An arginine on a target loop stood out at this site, with the starting binder gathering side chains around it from two helices and a loop. The target was an SMP-30/Gluconolactonase/LRE-like region domain-containing protein from Alphaproteobacteria, and the binder an 87-residue minibinder. Every structure and effect described here was predicted, and none was measured.

Target sequence: MADFKVELFLKFEAEVAESPAWHPEHQALYWIDMHKHSFNRLATGTGTNTEWKLPVMPGSFVFRENGALISCRDGIYDFDFTSERFEKRIDPPYDSSIYRFNDGKCDRQGRLWVGTQPLELSDLGTRKAALYRYDGNRIDQVMEIDMANGLAFTADGRTMYRAETARREIFVYDFDGETGTPSNARILAQWSRGTGGAPDGATVDTEGGYWVALPAGETGGAIGRFTPDGTLDIRIDVPVPGPSMVAFGGPEMSTLYITTAQFPQLAGRPGSELSGSFFKVETGFRGVPEPVFRG

Starting binder: SERKELVIKQLKVALKKLRELYKEYKERGASEDKLKKLQDLINRVKDIKKEMESDDANEETYKKAKDLLTKVMFLYAYGDAYDPQVI

Here is the predicted structure of the unmutated complex.
Amino acid sequence: MADFKVELFLKFEAEVAESPAWHPEHQALYWIDMHKHSFNRLATGTGTNTEWKLPVMPGSFVFRENGALISCRDGIYDFDFTSERFEKRIDPPYDSSIYRFNDGKCDRQGRLWVGTQPLELSDLGTRKAALYRYDGNRIDQVMEIDMANGLAFTADGRTMYRAETARREIFVYDFDGETGTPSNARILAQWSRGTGGAPDGATVDTEGGYWVALPAGETGGAIGRFTPDGTLDIRIDVPVPGPSMVAFGGPEMSTLYITTAQFPQLAGRPGSELSGSFFKVETGFRGVPEPVFRG
Amino acid sequence: SERKELVIKQLKVALKKLRELYKEYKERGASEDKLKKLQDLINRVKDIKKEMESDDANEETYKKAKDLLTKVMFLYAYGDAYDPQVI
């Protein structure tokens, strides 16, 4: 078994950090914090940490030319890097008293894929959420889901992944980049509740490996790598119970950054004193730069 | 009422998920203490469902049901590390 050294990268007090993404030109890690209502940047060369407050809870973001597109409970917002202003671009395609946006990624053609979950966790299992595709002109519901997590697109643009957190399932789809159409849905991996953890935020490496955060495992939080055939071939223990998402970054796209969350339900678990801090690990794999929204 | 019927449906779903979780934990050899806590939780959901089905259900009953449903559905979604003291 390979020996991975997980290092404290940023001692920090994030509440629910999500959507880490590396900006290659800025040499900076960006993320949102759902509970702080913030969009954040850490320039790794200088260590400068910048926080921008949002008017509402964000669920995810993607980069766009000179900015970001941020999916918030009451709509999708533009953020401009030059003016540092937030402006709502569209209203949400759902009733925001019932649902909110969660995980989101661009496909290789620059369409935003963003899914939802019930705003109240008590509605899980009785209200279906959805995965949407947004190209800048229209936002379409593509499929029903329980909870949006683990979204990722392979480098060749021919495969889409997503996760069902509560069901401990990773789905894989053939993906037609010309039409933005997933098809041939199948379960890549599924596991019983217990020591495996719940699949949350994910990314891909250049070899088609799927890397996913696995918070809340009985033995602790971890990051897992699944091969294209669905084998869990790498499991990396994280020193906190609640890793939330992962992103490759660094000058060579070879560092795996790990965000974490302070979930009250995980308080008192081993390592929880460091919850909200970020970690990094050199895995020997390289990531795929996140495509920008082109709508 | 539609509100009452929705909450009763949610409690039924919660019971189904808790029984599935109990079976999974038992099959994996979970301790008797953990299984007892899951059974106590199942019983609490059954009791609240009975209260919701009664003619005496009021706003306090709805609040108790919602609070319990939130805890149960969190346990279902993330339950491997759930702290029994929170239930």
């Amino acid at each position: 078994m390979a020996d991975f050294k997980v290092e404290l990268f940023l001692k920090f007090e994030a509440e629910v950090a999500e959507s880490p993404a590396w900006h290659p030109e800025h040499q900076a890690l960006y993320w949102i914090d759902m509970h702080k209502h913030s969009f954040n940047r850490l320039a790794t060369g200088t260590g400068t940490n910048t926080e921008w407050k949002l008017p509402v809870m964000p669920g995810s973001f993607v980069f766009r030319e000179n900015g970001a597109l941020i999916s918030c409970r009451d709509g999708i917002y533009d953020f401009d890097f030059t003016s540092e202003r937030f402006e709502k671009r569209i209203d949400p395609p759902y009733d925001s008293s019932i649902y909110r946006f969660n995980d989101g990624k661009c496909d290789r053609q620059g369409r935003l894929w963003v899914g939802t979950q019930p705003l109240e966790l008590s509605d899980l299992g009785t209200r279906k959420a959805a995965l949407y595709r947004y190209d800048g002109n229209r936002i379409d519901q593509v499929m029903e889901i329980d909870m949006a997590n683990g979204l990722a697109f392979t480098a060749d643009g021919r495969t889409m992944y997503r996760a069902e957190t509560a069901r401990r399932e990773i789905f894989v789809y053939d993906f037609d980049g010309e039409t933005g159409t997933p098809s041939n849905a199948r379960i890549l991996a599924q596991w019983s509740r217990g020591t495996g953890g719940a699949p949350d935020g994910a990314t891909v490496d250049t070899e088609g490996g799927y890397w996913v955060a696995l918070p809340a495992g009985e033995t602790g939080g971890a990051i897992g790598r699944f091969t294209p055939d669905g084998t869990l071939d790498i499991r990396i223990d994280v020193p906190v119970p609640g890793p939330s998402m992962v992103a490759f970054g660094g000058p060579e796209m070879s560092t795996l950054y790990i965000t974490t969350a302070q979930f009250p339900q995980l308080a008192g678990r081993p390592g929880s004193e460091l919850s909200g801090s970020f970690f990094k690990v050199e895995t020997g794999f390289r990531g795929v730069p996140e495509p920008v929204f082109r709508g | 009422s539609e509100r009452k019927e929705l909450v009763i449906k949610q409690l039924k779903v919660a019971l189904k998920k808790l029984r599935e979780l109990y079976k999974e934990y038992k099959e994996r050899g979970a301790s008797e203490d953990k299984l007892k806590k899951l059974q106590d939780l199942i019983n609490r959901v059954k009791d609240i469902k009975k209260e919701m089905e009664s003619d005496d259900a009021n706003e306090e009953t709805y609040k108790k049901a919602k609070d319990l449903l939130t805890k149960v559905m969190f346990l279902y979604a993330y339950g491997d590390a759930y702290d029994p003291q929170v239930i």

That arginine, target Arg193, contacted binder Leu21, Glu24, Arg28, Tyr76 and Asp80. Elsewhere, binder helices 1 and 3 lay against the target's Leu121 to Thr126 stretch. Each mutant was made from the best design so far, called the parent, and compared with it.

## Mutant 1: T70S+A81G+Y82K+Q85E

Predicted binding strength for T70S+A81G+Y82K+Q85E was lower than for the parent. Binder loop residue Ala81 had rested on target Ala216 and made backbone hydrogen bonds to it and Arg269, while the more flexible glycine held no lasting contact. Binder Lys82 gained a salt bridge to target Glu218, and binder Asp80 switched its salt bridge from target Arg168 to Arg269. Little changed at binder positions 70 and 85, so a disturbed loop seemed the likeliest cause.

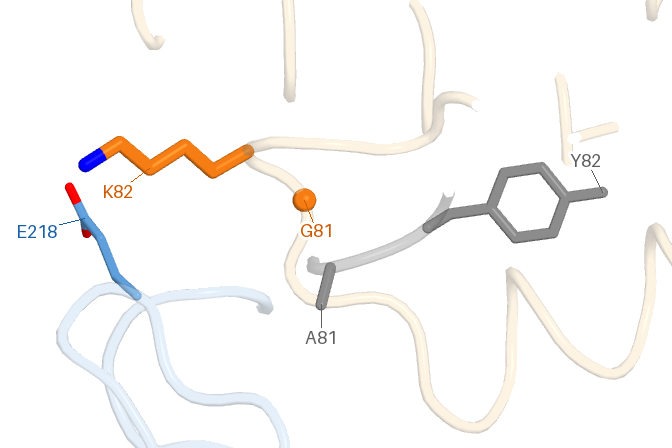
A81G and Y82K near target Glu218, with the old binder laid onto the new pose (old side chains gray, new ones orange, target residues blue). Here and below, any dashes link polar atoms that lie close in one sampled model; the text goes by what most predictions agree on, which may be fewer bonds.

## Mutant 2: K66S+D80T

Against the target, K66S+D80T was predicted to perform far worse than the parent, and it could not be placed reliably. Binder loop residue Asp80 had paired with target Arg168 and hydrogen-bonded to the backbone of target Gly194 and Gly197, whereas binder Lys66 had only grazed the surface. Losing the carboxylate probably mattered more, though this pair could not establish that.

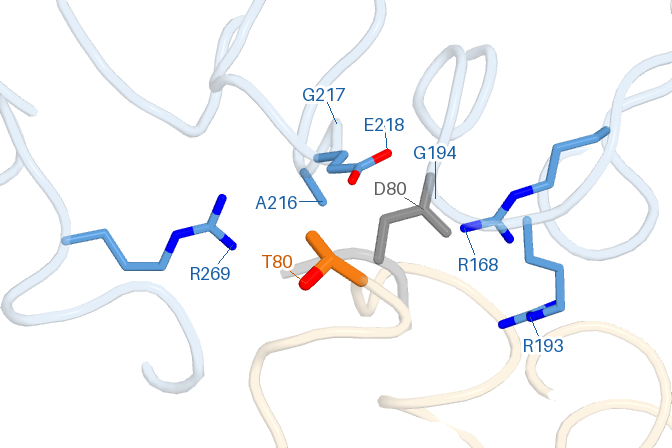
D80T among target Arg168, Arg193, Gly194 and neighboring residues.

## Mutant 3: A77I

With A77I, the binder's modelled hold on the target was essentially unchanged, so the parent stayed. At the end of binder helix 3, isoleucine kept the backbone hydrogen bond to target Arg168 and reached target Leu121 and Leu124 in place of Ala166. That hydrophobic gain may have been offset nearby, where binder Tyr78 changed partners and Asp80 lost its bond to target Gly197.

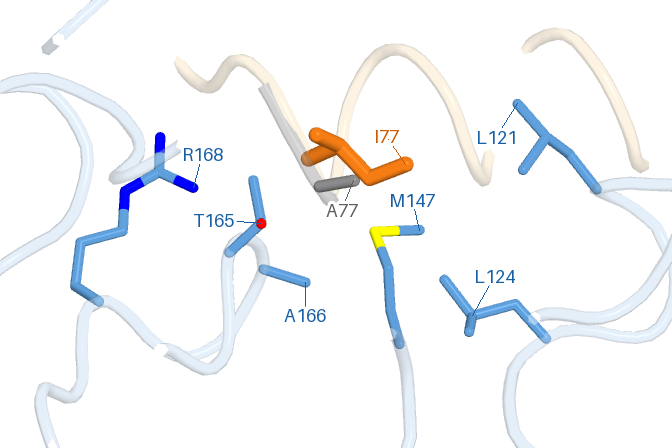
A77I beside target Leu121, Leu124, Ala166 and Arg168.

## Mutant 4: D80K

Computed binding strength for D80K was far lower than for the parent, with no trustworthy bound pose. This single mutation showed that binder position 80 mattered on its own. A long, positive side chain presumably fitted poorly between target Arg168 and Arg193, and it could not accept backbone hydrogen bonds as aspartate could.

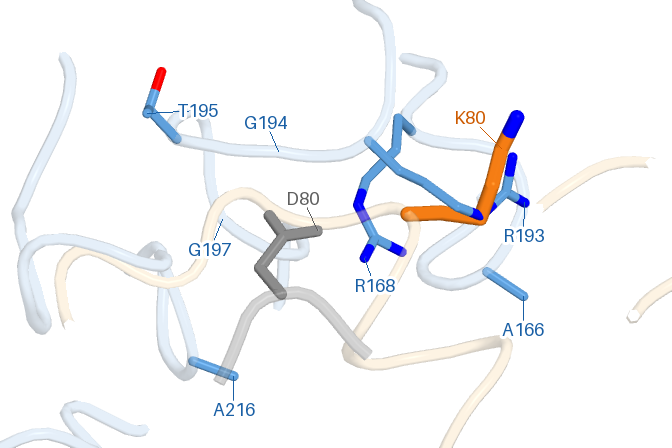
D80K laid onto the earlier pose, near target Arg168, Arg193, Gly194 and Gly197.

## Mutant 5: Q10N

Q10N performed better than the parent in the predictions and was carried forward. On binder helix 1, Gln10 had hydrogen-bonded to target Asp123 and leaned on Thr126. Asparagine kept both interactions and added hydrogen bonds to target Thr126 and the Ser122 backbone. Being one methylene shorter apparently placed the amide better in this polar patch. Helix 3 also gained contacts, including a salt bridge from binder Lys66 to target Glu120.

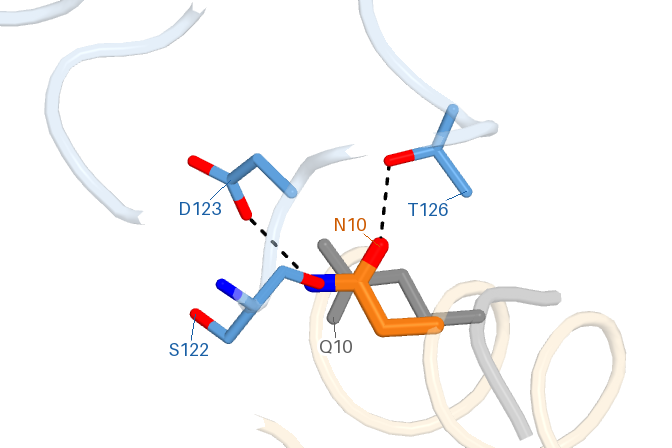
Q10N with target Ser122, Asp123 and Thr126.

## Mutant 6: L69A+Y82V

With L69A+Y82V, the predicted hold was stronger, and this became the parent. On helix 3, binder Ala69 only brushed target Ser122, where leucine had packed. In the loop, binder Val82 gave up tyrosine's contact with target Glu218 and sat lightly by Gln265 and Leu266. Binder Leu6, Ala77 and Ala81 gained packing against target Arg127, Ala166 and Ala216, respectively. Less bulk may have let the binder settle, but neither mutation was tested alone.

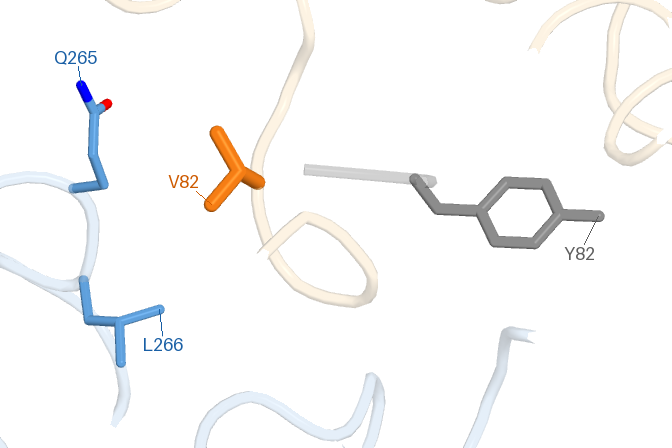
Y82V near target Gln265 and Leu266, with the old binder laid onto the new pose.

## Mutant 7: E24K+D80V

Expected binding strength for E24K+D80V was far below the parent's, and no dependable pose emerged. Binder Glu24, on helix 1, had formed a salt bridge with target Arg193, as binder Asp80 had with target Arg168. Removing both acids and adding a positive charge probably spoiled the match to these arginines.

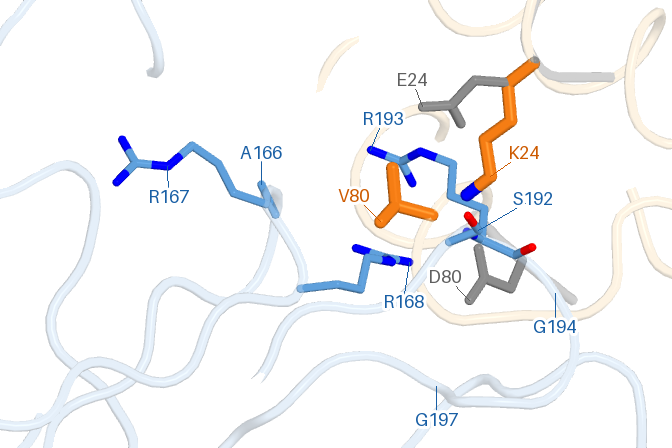
D80V and E24K laid onto the earlier pose, around target Arg168, Arg193 and Gly194.

## Mutant 8: K9H+R28H+T70Q+L75W

K9H+R28H+T70Q+L75W was computed to perform far worse than the parent. Binder Arg28 had reached from helix 1 to the target's Arg193 backbone and Glu218 carboxylate, while the shorter, mostly neutral histidine simply lay against target Ser192. Binder His9 still met target Thr126, and the bulkier Gln70 and Trp75 on helix 3 made only glancing contact. Arg28's lost interactions may have contributed, but the contacts did not fully explain so large a drop.

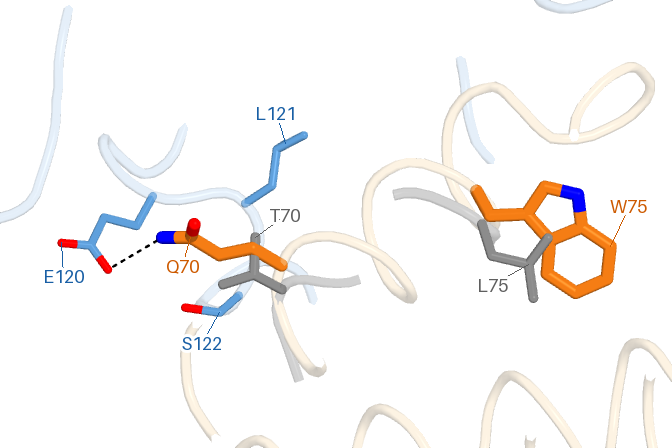
T70Q and L75W, shown with target Glu120, Leu121 and Ser122.

## Mutant 9: Y25F+T70S+A77I+G79P

In Y25F+T70S+A77I+G79P, the modelled hold was stronger, and all four mutations were kept. Binder Ser70 hydrogen-bonded to the target's Ser122 backbone, which threonine had hardly reached. Binder Ile77 added target Leu121 and Leu124 while retaining Ala166. Binder Pro79 packed against target Arg193, which glycine had only skimmed, and may have stiffened the loop. Binder Phe25 lost tyrosine's faint contact with target Glu218.

No single mutation could take the credit. A77I had been neutral alone and T70S had appeared in a losing mutant, so any benefit from them may have depended on context.

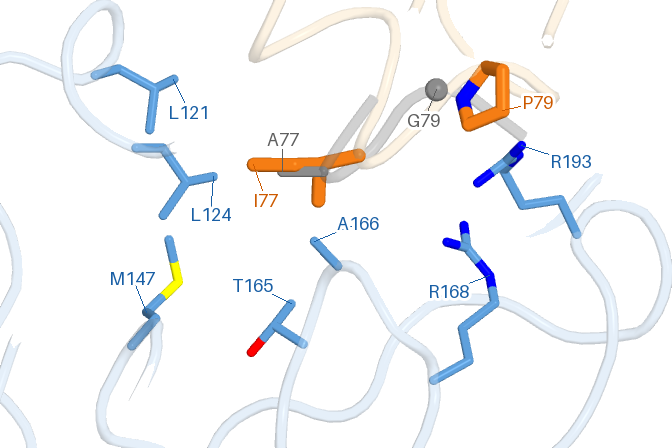
A77I and G79P with target Leu121, Leu124, Ala166, Arg168 and Arg193.

## Mutant 10: D55P+I87V

Predicted binding strength for D55P+I87V was about level with the parent, which was retained. Neither binder loop position engaged the target before or after. Binder Ile77 lost its contact with target Leu124 at no evident cost.

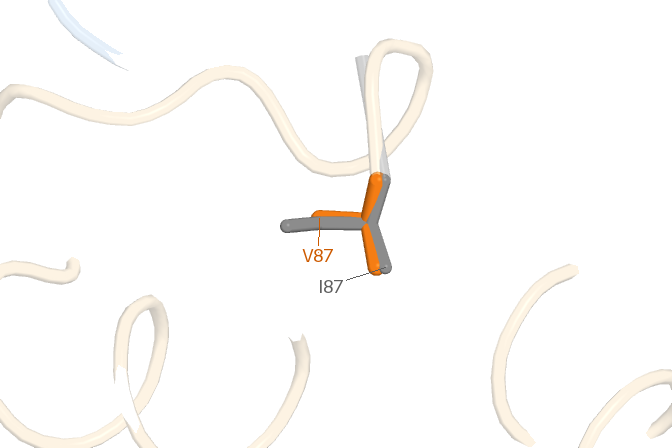
I87V, with no target residue close enough to draw.

## Mutant 11: L6F+Y78F+D80I+V86L

Against the target, L6F+Y78F+D80I+V86L was predicted to perform worse than the parent. On helix 1, binder Phe6 packed more fully against target Asp123, Thr126 and Arg127. In the loop, however, binder Phe78 lost target Pro215, and binder Ile80 lost the hydrogen bond to target Gly194, bonding instead through its backbone to target Arg269. Binder Leu86 made no stable contact. The loop losses seemed to outweigh the added packing.

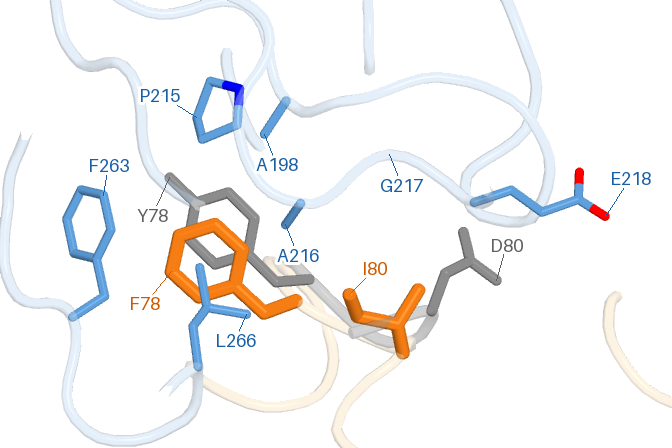
D80I and Y78F near target Ala198, Pro215, Ala216 and Glu218.

## Mutant 12: D80S

With D80S, the computed hold was weaker. In this parent, binder Asp80 no longer paired with target Arg168 and sat near the like-charged target Glu218, so a neutral residue might have seemed attractive. Serine still touched Glu218 but lost the packing and backbone hydrogen bond at target Gly194. This suggested that aspartate's fit against that loop mattered even without the salt bridge.

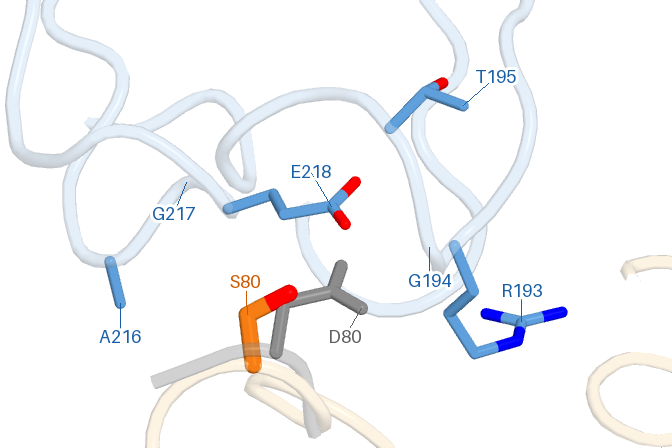
D80S beside target Arg193, Gly194 and Glu218.

## Mutant 13: V13M+E20D+F74Y+A81R

Modelled binding strength for V13M+E20D+F74Y+A81R was far lower than for the parent. On helix 3, binder Tyr74 kept target Leu121 and Gln265 but lost Phe263. Binder Arg81 traded alanine's packing on target Ala216 for a hydrogen bond to the target's Ala267 backbone. On helix 1, binder Met13 added target Thr126, while binder Asp20 lay out of contact. A hydroxyl in a hydrophobic patch or a bulky loop residue could each have hurt, but their effects were not separated.

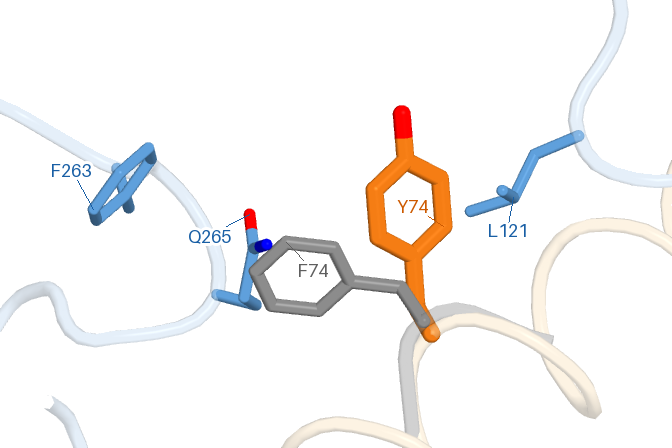
F74Y with target Leu121, Phe263 and Gln265.

## Mutant 14: Q85K

Q85K performed on par with the parent in the predictions and was not kept. Neither side chain in the binder's tail engaged the target, so the added charge apparently had nothing to act on.

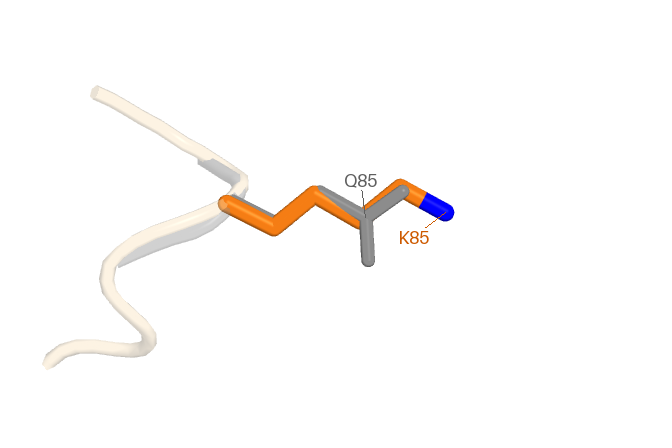
Q85K, with no target residue within drawing distance.

## Mutant 15: V7I

With V7I, the expected hold was about the same, and the parent stayed. Although on binder helix 1, this position had no lasting target contact with either side chain, which probably made the extra carbon irrelevant.

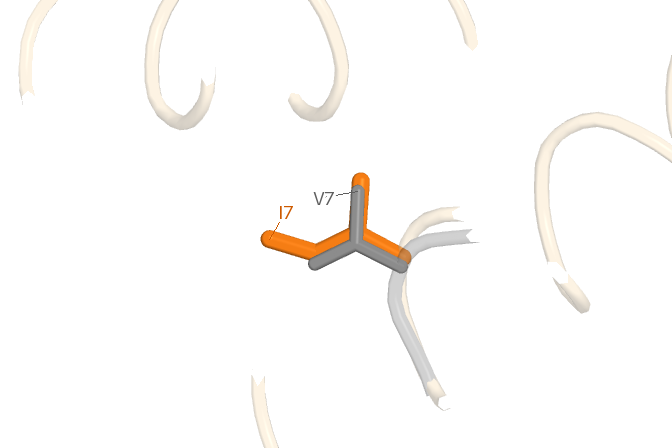
V7I, with no target residue near enough to show.

## Mutant 16: R28K

Predicted binding strength for R28K was roughly level with the parent, so it was not adopted. By this stage, binder Arg28 only skirted target Arg193, Gly194 and Glu218. Lysine kept the charge and hydrogen-bonded to the target's Arg193 backbone, but this brought no clear gain, perhaps because water competes well for such bonds.

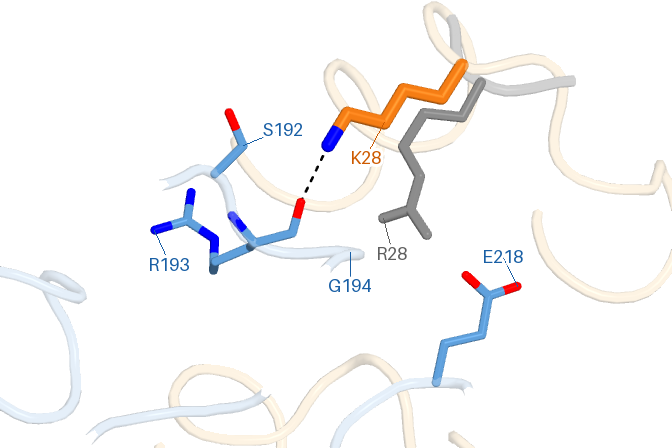
R28K near target Ser192, Arg193, Gly194 and Glu218.

## The best design and what the predictions favored

The best design was mutant 9, carrying Q10N+Y25F+L69A+T70S+A77I+G79P+Y82V relative to the start. It was predicted to bind far better than the starting binder, with a confidently modelled interface.

Final binder: SERKELVIKNLKVALKKLRELYKEFKERGASEDKLKKLQDLINRVKDIKKEMESDDANEETYKKAKDLASKVMFLYIYPDAVDPQVI

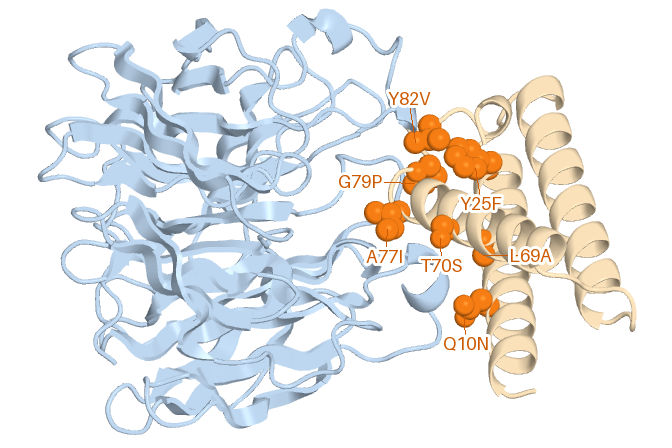
The whole final complex, with the target pale blue, the binder pale orange and side chains that differ from the start as orange spheres.

At the target's polar Ser122, Asp123 and Thr126 patch, the predictions favored short hydrogen-bonding side chains. Binder Asn10 was the only improvement isolated by a single mutation, and binder Ser70 bonded to the same patch. Next to it, target Leu121, Leu124 and Phe263 were covered by hydrophobic binder residues Met73, Phe74 and Ile77. Smaller side chains at binder positions 69 and 82 were favored as a pair.

Around target Arg193, the favored binder supplied packing from Leu21, Tyr76 and Pro79 and a negative charge from Glu24. Its loop set Tyr78 and a small Ala81 against target Ala216, with binder Asp80 bonding to the target's Gly194 backbone.

The clearest thing to avoid was replacing binder Asp80, since every mutant that did so was predicted to bind worse, and lysine alone was enough for a large loss. Glycine or arginine at binder position 81, tyrosine at 74, lysine at 24 and histidine at 28 were also suspect, though only tested alongside other mutations. Changes confined to positions away from the interface made no appreciable predicted difference.